Interviewer: The target is a phosphatase from an unclassified Casjensviridae virus, possibly just one domain: MNVQILAPEKSTWGSSSMKRRVQDTAVSTIIFDCDDVLLDWQEGFRLWMLATNGVRLDPAGPQSWEMDHWIGEPALPFIERFNASSSFGDLRSCMGAKAAVAQLYAAGHELHVVTACSADPAIIFRRERNLDRVFGDVFASIVCVPLGFPKSEALSKIAESTSQPIIWIEDNHKNALAGRALGFDCWMMRRPHNLSHEAFSPLDMKWADDFDPILERLFPATAVA

The starting design is a 91-residue minibinder: DDDDDSSLSAIYSAIASEDKAFLSRQKDNTYRLYLSGGKVIEFDEEAYFKLAKDFAFQKALAEAESSGSSSSSEEERRRRRDEYLDDLFDD

Here is the predicted structure of the unmutated complex.
């Protein structure tokens, strides 16, 4: 367990309102989905299925949102048991996510997570600890909605808390569209399981294979780059 | 205290039943439960851990009722609750 050493005397700094006073240009509020954007849920699930059930899943991952096809049987009971296990709190970062979050935080951006994982406080706590362990104490908020629930109210509450431009990064097209409806600058992280939605995506939805295009937009080499 | 227990029971009910209730952990490790109608319940980490324990207990009770009540079933509920809490805080 990695514990951030924050002196109790520092309770007055690091607040969102203090950051707002210091930063007045070139910073954004950035909201991340978690599973398969920041934390590699698919790999964690695949390893757990092998270790716990002796089931070897295709390492290429699911090829659609129909998880039953990847598993070969009804997926929901397995997903619920994995998410209730200690392994759910031990996910590794997605490729490039740790570096991207660190760069964005160092540049003064206000970072949030909005994840659909559970209504169970124990599962939520494991998610929060996993995010803390991998990324450090960098998120202004971590919002957990129940699995399968819409994110629109959570996104709206974050929008009310900031006057900065908002970037929303997702791998679920319906959830990305919810942020688009609020006027956010929305990015889809391209994954095998969401490719079928790209053809029907609005032209102003940005699709990226990794964090590089997002970082390039926020850290241009020159004013004309 | 009794006020904290009433608040935790309301939080548990809201999480279990409302399709728009959700939890937000703030930077200072306080928690906000956003409810329909614009209501917000704010609580500290200690209350959150009490909520987690109460949730585990109610979940174990519900499982025992669905499987038929017996002495063996009650001990199994207790065992599952203990495993759940160990998994939650085991690390």
């Amino acid at each position: 367990m990695n514990v951030q050493i924050l002196a109790p005397e520092k309770s007055t700094w690091g607040s969102s309102s203090m950051k707002r006073r210091v930063q007045d240009t070139a910073v954004s509020t950035i909201i991340f989905d978690c599973d398969d954007v920041l934390l590699d849920w698919q790999e964690g699930f695949r390893l757990w299925m092998l270790a716990t059930n002796g089931v070897r899943l295709d390492p290429a991952g699911p090829q659609s949102w129909e998880m039953d096809h990847w598993i070969g049987e009804p997926a929901l009971p397995f997903i619920e048991r994995f998410n209730a296990s200690s392994s759910f709190g031990d996910l590794r970062s997605c490729m490039g996510a740790k570096a991207a979050v660190a760069q964005l935080y160092a540049a003064g951006h206000e970072l949030h997570v909005v994840t659909a994982c559970s209504a169970d406080p124990a599962i939520i706590f494991r998610r929060e600890r996993n995010l803390d362990r991998v990324f450090g104490d960098v998120f202004a908020s971590i919002v957990c909605v129940p699995l399968g629930f819409p994110k629109s109210e959570a996104l709206s509450k974050i929008a009310e808390s900031t006057s900065q431009p908002i970037i929303w990064i997702e791998d679920n097209h319906k959830n990305a569209l919810a942020g688009r409806a609020l006027g956010f600058d929305c990015w889809m992280m391209r994954r095998p399981h969401n490719l079928s939605h790209e053809a029907f995506s609005p032209l102003d939805m940005k699709w990226a294979d990794d964090f590089d295009p997002i970082l390039e937009r926020l850290f241009p080499a020159t004013a004309v780059a | 205290d009794d006020d904290d227990d009433s608040s935790l029971s309301a939080i548990y009910s809201a999480i279990a039943s409302e399709d728009k209730a959700f939890l937000s952990r703030q930077k200072d490790n306080t928690y906000r439960l956003y409810l329909s109608g614009g209501k917000v319940i704010e609580f500290d980490e200690e209350a959150y851990f009490k909520l987690a324990k109460d949730f585990a207990f109610q979940k174990a009770l519900a499982e025992a009722e669905s499987s038929g009540s017996s002495s063996s079933s009650e001990e199994e509920r207790r065992r599952r609750r203990d495993e759940y809490l160990d998994d939650l805080f085991d690390d």

How does it sit?

Designer: Its first strand pairs with the target strand carrying I142 and C144, while its second and third helices cover target residues D120 to R126. All structures and outcomes here are model predictions, untested by experiment.

Interviewer: Each variant builds on the best design so far, the parent. Evaluate the effect of E18Y with Y84F.

Designer: Predicted affinity hardly changes, so the parent stays. Binder Y18 gains contact with target A119, while F84 loses the tyrosine's hydrogen bond to target D120 and its contact with A122. Gain and loss may cancel.

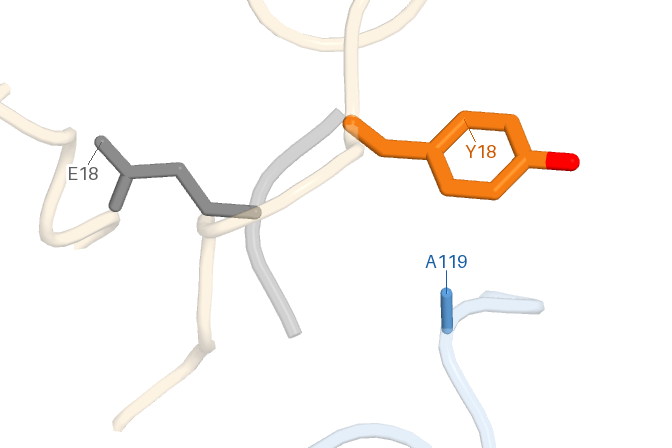
E18Y near target A119, old binder overlaid on the new pose, with the old side chain gray, the new orange and the target blue. Each close-up shows one of several predicted models, with close polar atoms joined by dashes; the text follows the consensus of the predictions, so the two can differ.

Interviewer: Would I regret ordering K27I with Y31N?

Designer: Probably; predicted binding is far worse, with no reliable placement. In the parent, binder K27 hydrogen-bonds to the backbone of target D137 and A140, and Y31 lies against target E128 and hydrogen-bonds to it. Isoleucine has no polar tip and asparagine is short, so either could be responsible.

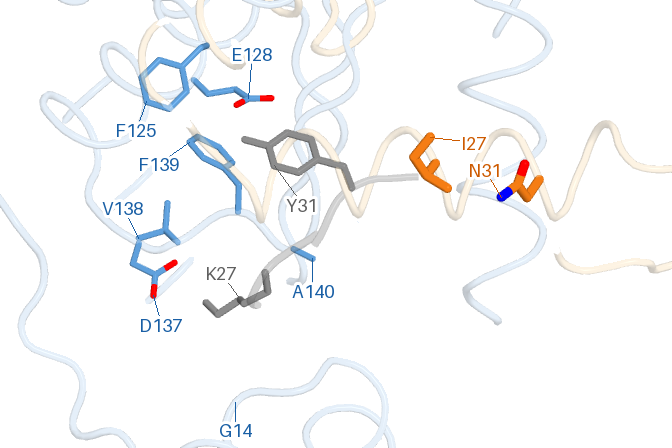
K27I and Y31N overlaid on the parent's pose, near target E128, D137 and A140.

Interviewer: Say whether Y34E with Y84Q raises binding.

Designer: It doesn't; predicted binding falls sharply. Binder E34 keeps contact with target K157 and adds a salt bridge, but Q84 loses target D120 and A122. The binder shifts, and its Y31 no longer hydrogen-bonds to target E128. A new charge pair evidently guarantees little.

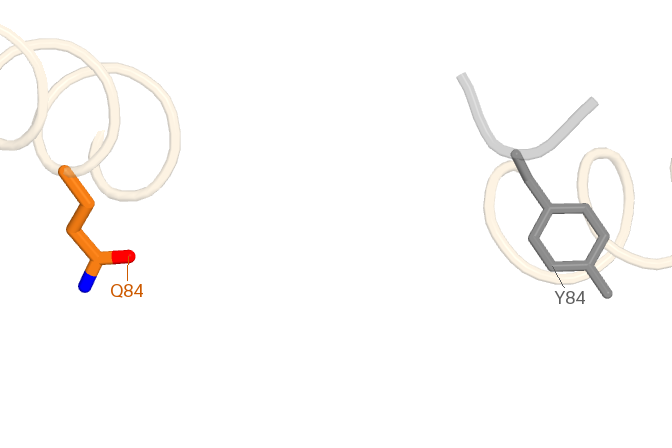
Y84Q, old binder overlaid on the new pose, with no target residue close enough to draw.

Interviewer: What's the verdict on S24P with D87Q?

Designer: Strongly unfavorable in the prediction, which finds no dependable pose. Binder S24 only grazes target S141 to V143, but it sits in the pairing strand, which proline could distort. Binder D87 hydrogen-bonds to target R126 through backbone, so glutamine's role is unclear.

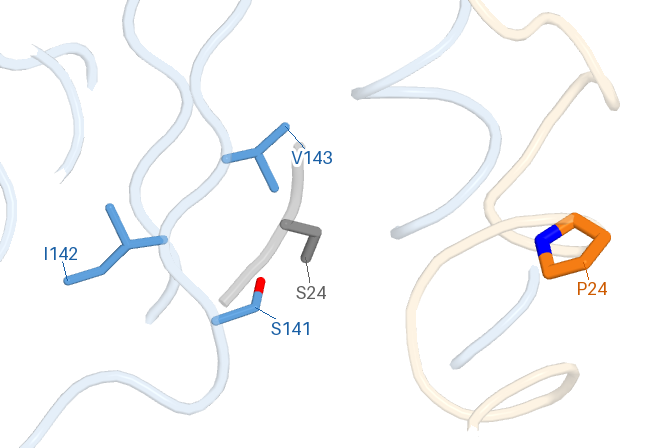
S24P overlaid on the parent's pose, beside target S141, I142 and V143.

Interviewer: Evaluate R25G with F55H.

Designer: Predicted affinity drops steeply, and the placement becomes uncertain. Binder R25 lies along target E128, forms a salt bridge with D132 and pairs with the I142 backbone. Glycine removes that side chain and may loosen the strand. Histidine also puts a more polar ring where binder F55 covers target D120 and P121.

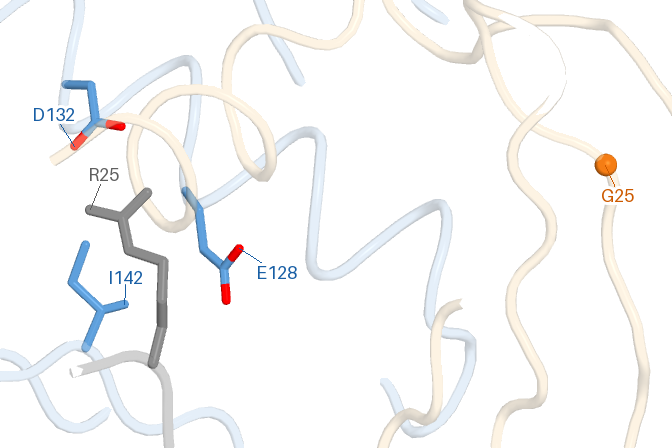
R25G overlaid on the parent's pose, with target E128, D132 and I142.

Interviewer: Would I regret L88V with D91Q?

Designer: No, predicted binding improves, and this becomes the parent. In the third helix, binder L88 touches only target A122, whereas V88 also reaches F125 and R126. Binder F89 gains target A122 too, so the smaller valine may let the helix nestle in. Position 91 stays marginal, though its contribution can't be separated.

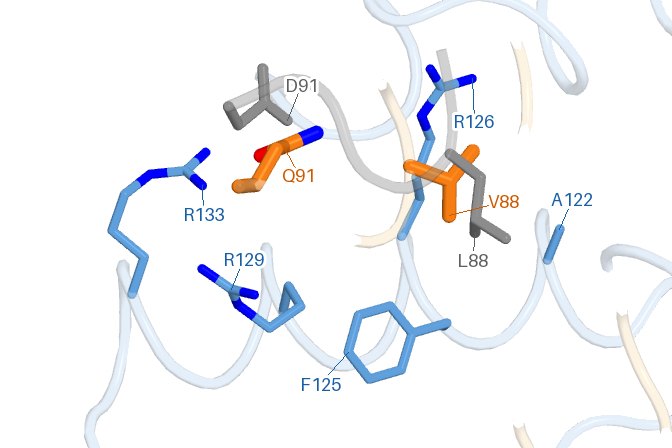
L88V and D91Q with target A122, F125, R126, R129 and R133.

Interviewer: Say whether Y34K with F43Y raises binding.

Designer: It doesn't; it lowers predicted binding. Binder K34 trades contact with target K157 for a salt bridge to E153, and Y43 loses the phenylalanine's contact with target V3. The pose shifts, taking binder F22 off target V145. Both charges at position 34 accompany losses, suggesting tyrosine suits it, though neither comes alone.

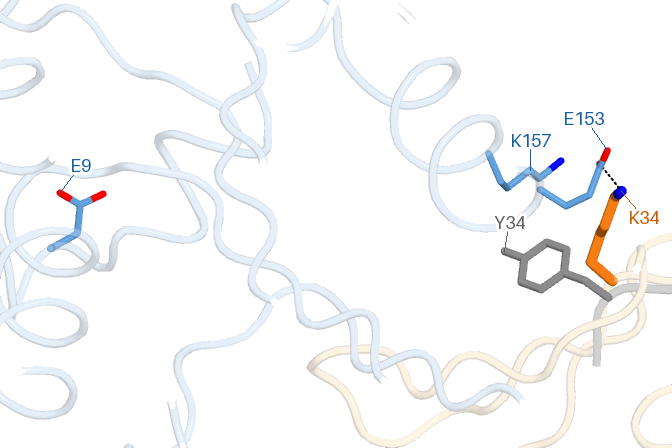
Y34K with target E9, E153 and K157.

Interviewer: What's the verdict on D4G with Y48W?

Designer: Indifferent: no real predicted change. Binder position 4 has no lasting contact either way. W48 keeps target P121 but loses the hydrogen bond to its backbone and the contact with F125. The larger ring seems tolerated without helping.

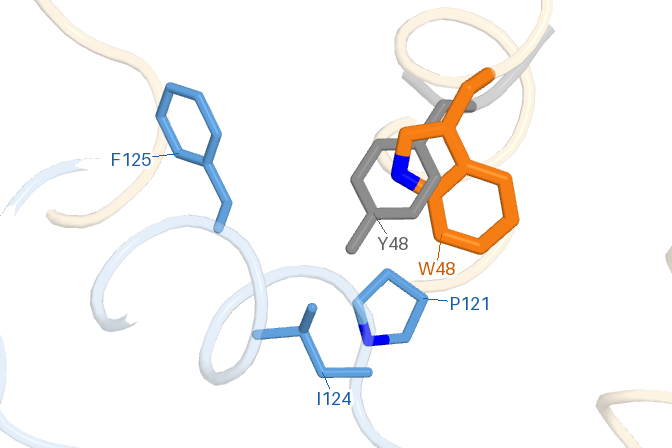
Y48W with target P121, I124 and F125.

Interviewer: Evaluate V40I with K50R.

Designer: There's no discernible effect on predicted affinity. Binder I40 loses valine's packing against target L6 but keeps the backbone hydrogen bond, which may matter more. R50 gives up lysine's contact with target M1, at little apparent cost.

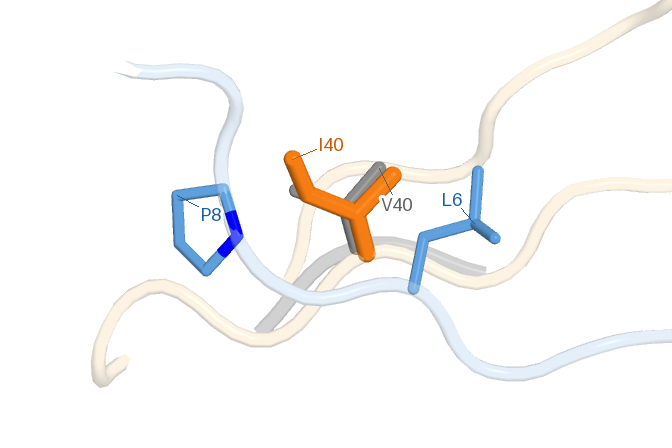
V40I with target L6 and P8.

Interviewer: Would I regret F43V with F89D?

Designer: Probably; predicted binding is much worse. Binder V43 loses target V3, and D89 loses target A122 and F125, a nonpolar patch that likely suits a carboxylate poorly. The pose moves, and binder Y48, L51 and V88 shed contacts too.

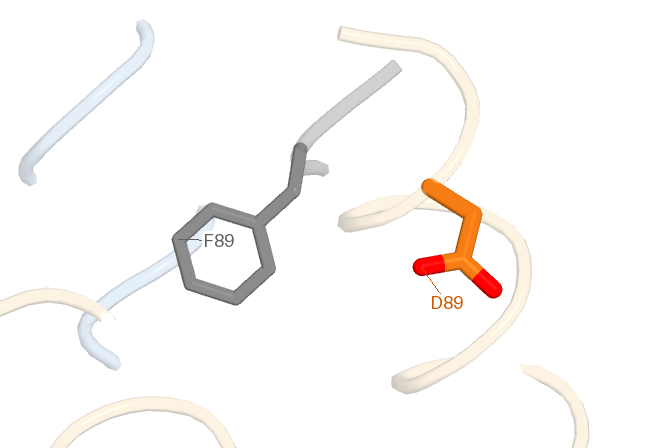
F89D, old binder overlaid on the new pose, with no target residue near enough to draw.

Interviewer: Say whether F22L with I41Y raises binding.

Designer: It doesn't; the prediction is far weaker. Yet binder L22 touches the same target residues as phenylalanine: V143, V145, E153 and A154. Y41 loses only a glancing contact with target V3 to I5, and binder F89 leaves target A122. These contacts don't explain so large a drop.

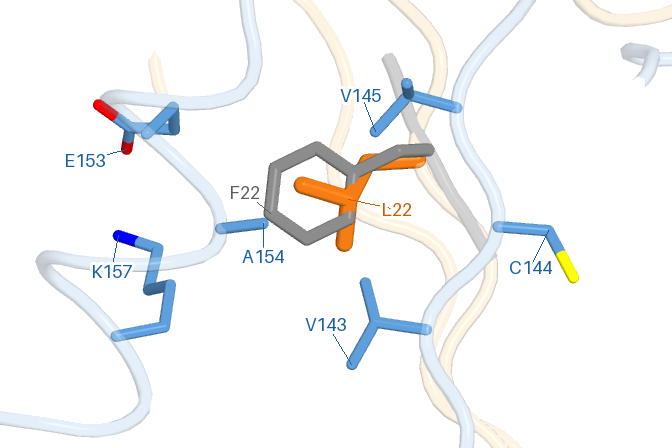
F22L with target V143, V145, E153 and A154.

Interviewer: What's the verdict on S7A with Y84E?

Designer: Indifferent: predicted binding stays about level. Binder A7 loses target V3, E84 loses target A122, and the salt bridge from binder D87 to target R126 disappears. Tyrosine at 84 seems dispensable, which casts more suspicion on Y34E earlier.

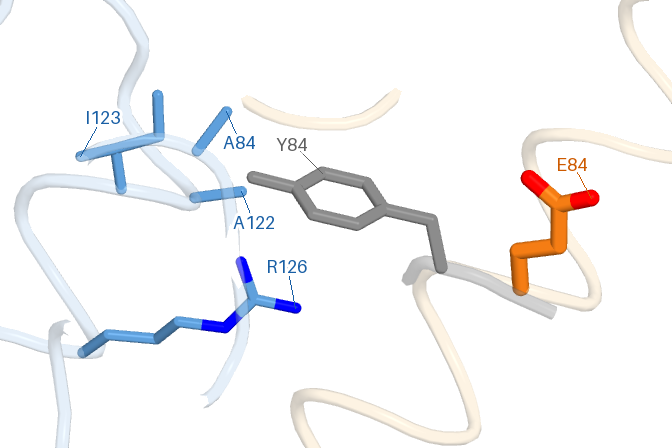
Y84E with target A84, A122, I123 and R126.

Interviewer: Evaluate L8I with Y48F.

Designer: Predicted affinity increases, making this the parent. Binder I8 touches target M1 as leucine does, and I11 gains target V3. F48 gives up the hydrogen bond to target P121 but now rests against I124 as well as P121 and F125. A plain ring plausibly suits that hydrophobic patch, though either substitution could contribute.

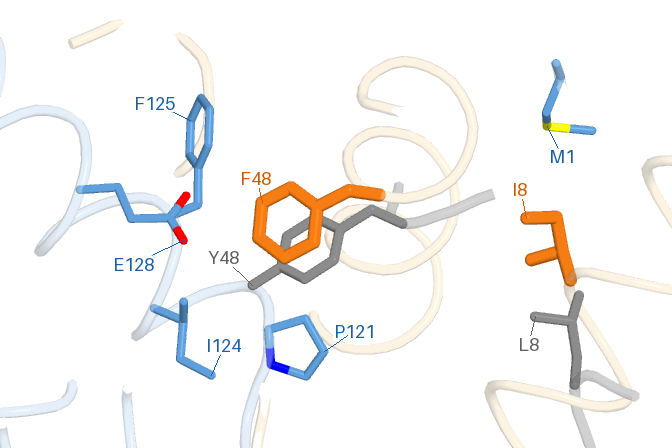
Y48F and L8I with target M1, P121, I124 and F125.

Interviewer: Would I regret D19P with L23I?

Designer: No, predicted binding improves, and both are carried forward. Binder D19 only skims target F149, whereas P19 sits against it and may stiffen the loop. I23 keeps leucine's contact with target I124 and backbone bond to C144; its branched shape may favor the strand.

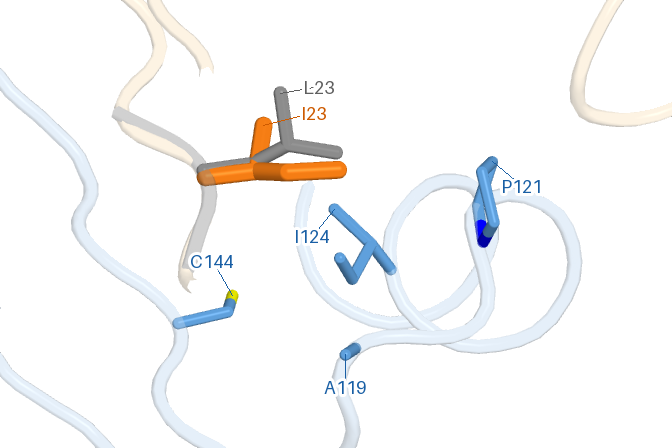
L23I with target A119, P121, I124 and C144.

Interviewer: Say whether I23L with F55D raises binding.

Designer: It doesn't; predicted binding falls and the pose shifts. Restoring binder L23 leaves that position's contacts unchanged. D55 loses target D120 and P121, and may be repelled by the aspartate, making it the likelier cause, though the reversion could contribute.

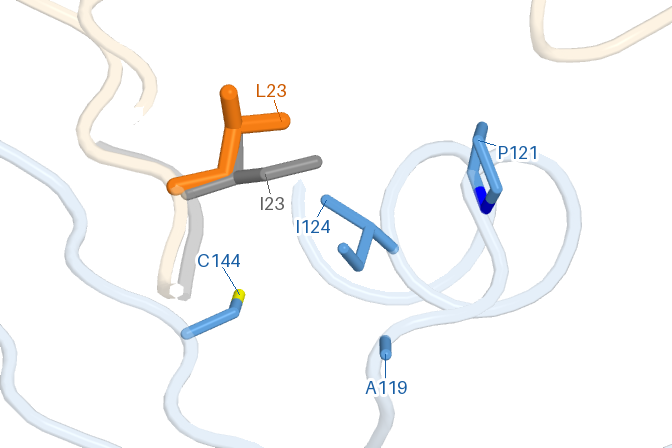
I23L with target A119, P121, I124 and C144.

Interviewer: Which design comes out best?

Designer: The one carrying L8I, D19P, L23I, Y48F, L88V and D91Q. It is predicted to bind far better than the start, with a confidently modelled interface: DDDDDSSISAIYSAIASEPKAFISRQKDNTYRLYLSGGKVIEFDEEAFFKLAKDFAFQKALAEAESSGSSSSSEEERRRRRDEYLDDVFDQ

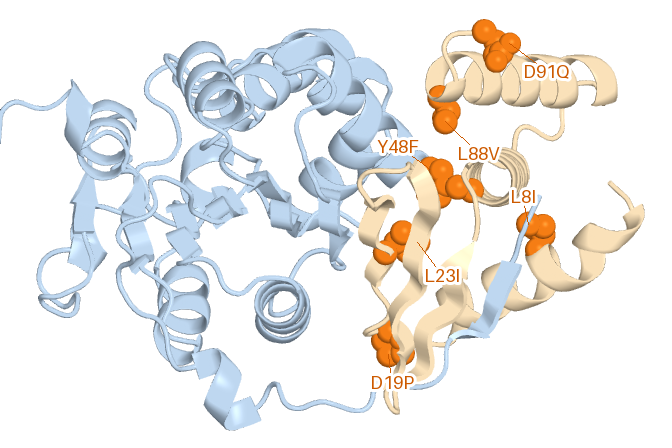
The final complex, target pale blue and binder pale orange, with changed side chains as orange spheres.

Interviewer: What does this target want from a binder?

Designer: The predictions favor backbone pairing on both sides: binder 23 and 25 with target C144 and I142, and binder 40 to 44 with the target's N-terminal stretch. They favor nonpolar cover for target P121 to F125, from binder F48, F55 and V88, with F89 retained and P19 against target F149. They also favor keeping binder F22, Y34 and F43 aromatic, K27 in its loop, and R25 and Y31 facing target D132 and E128.

Avoid proline or glycine in the first strand, aspartate at binder 55 or 89, and trading Y34 for a salt bridge. Since substitutions come in pairs, these preferences remain inferences.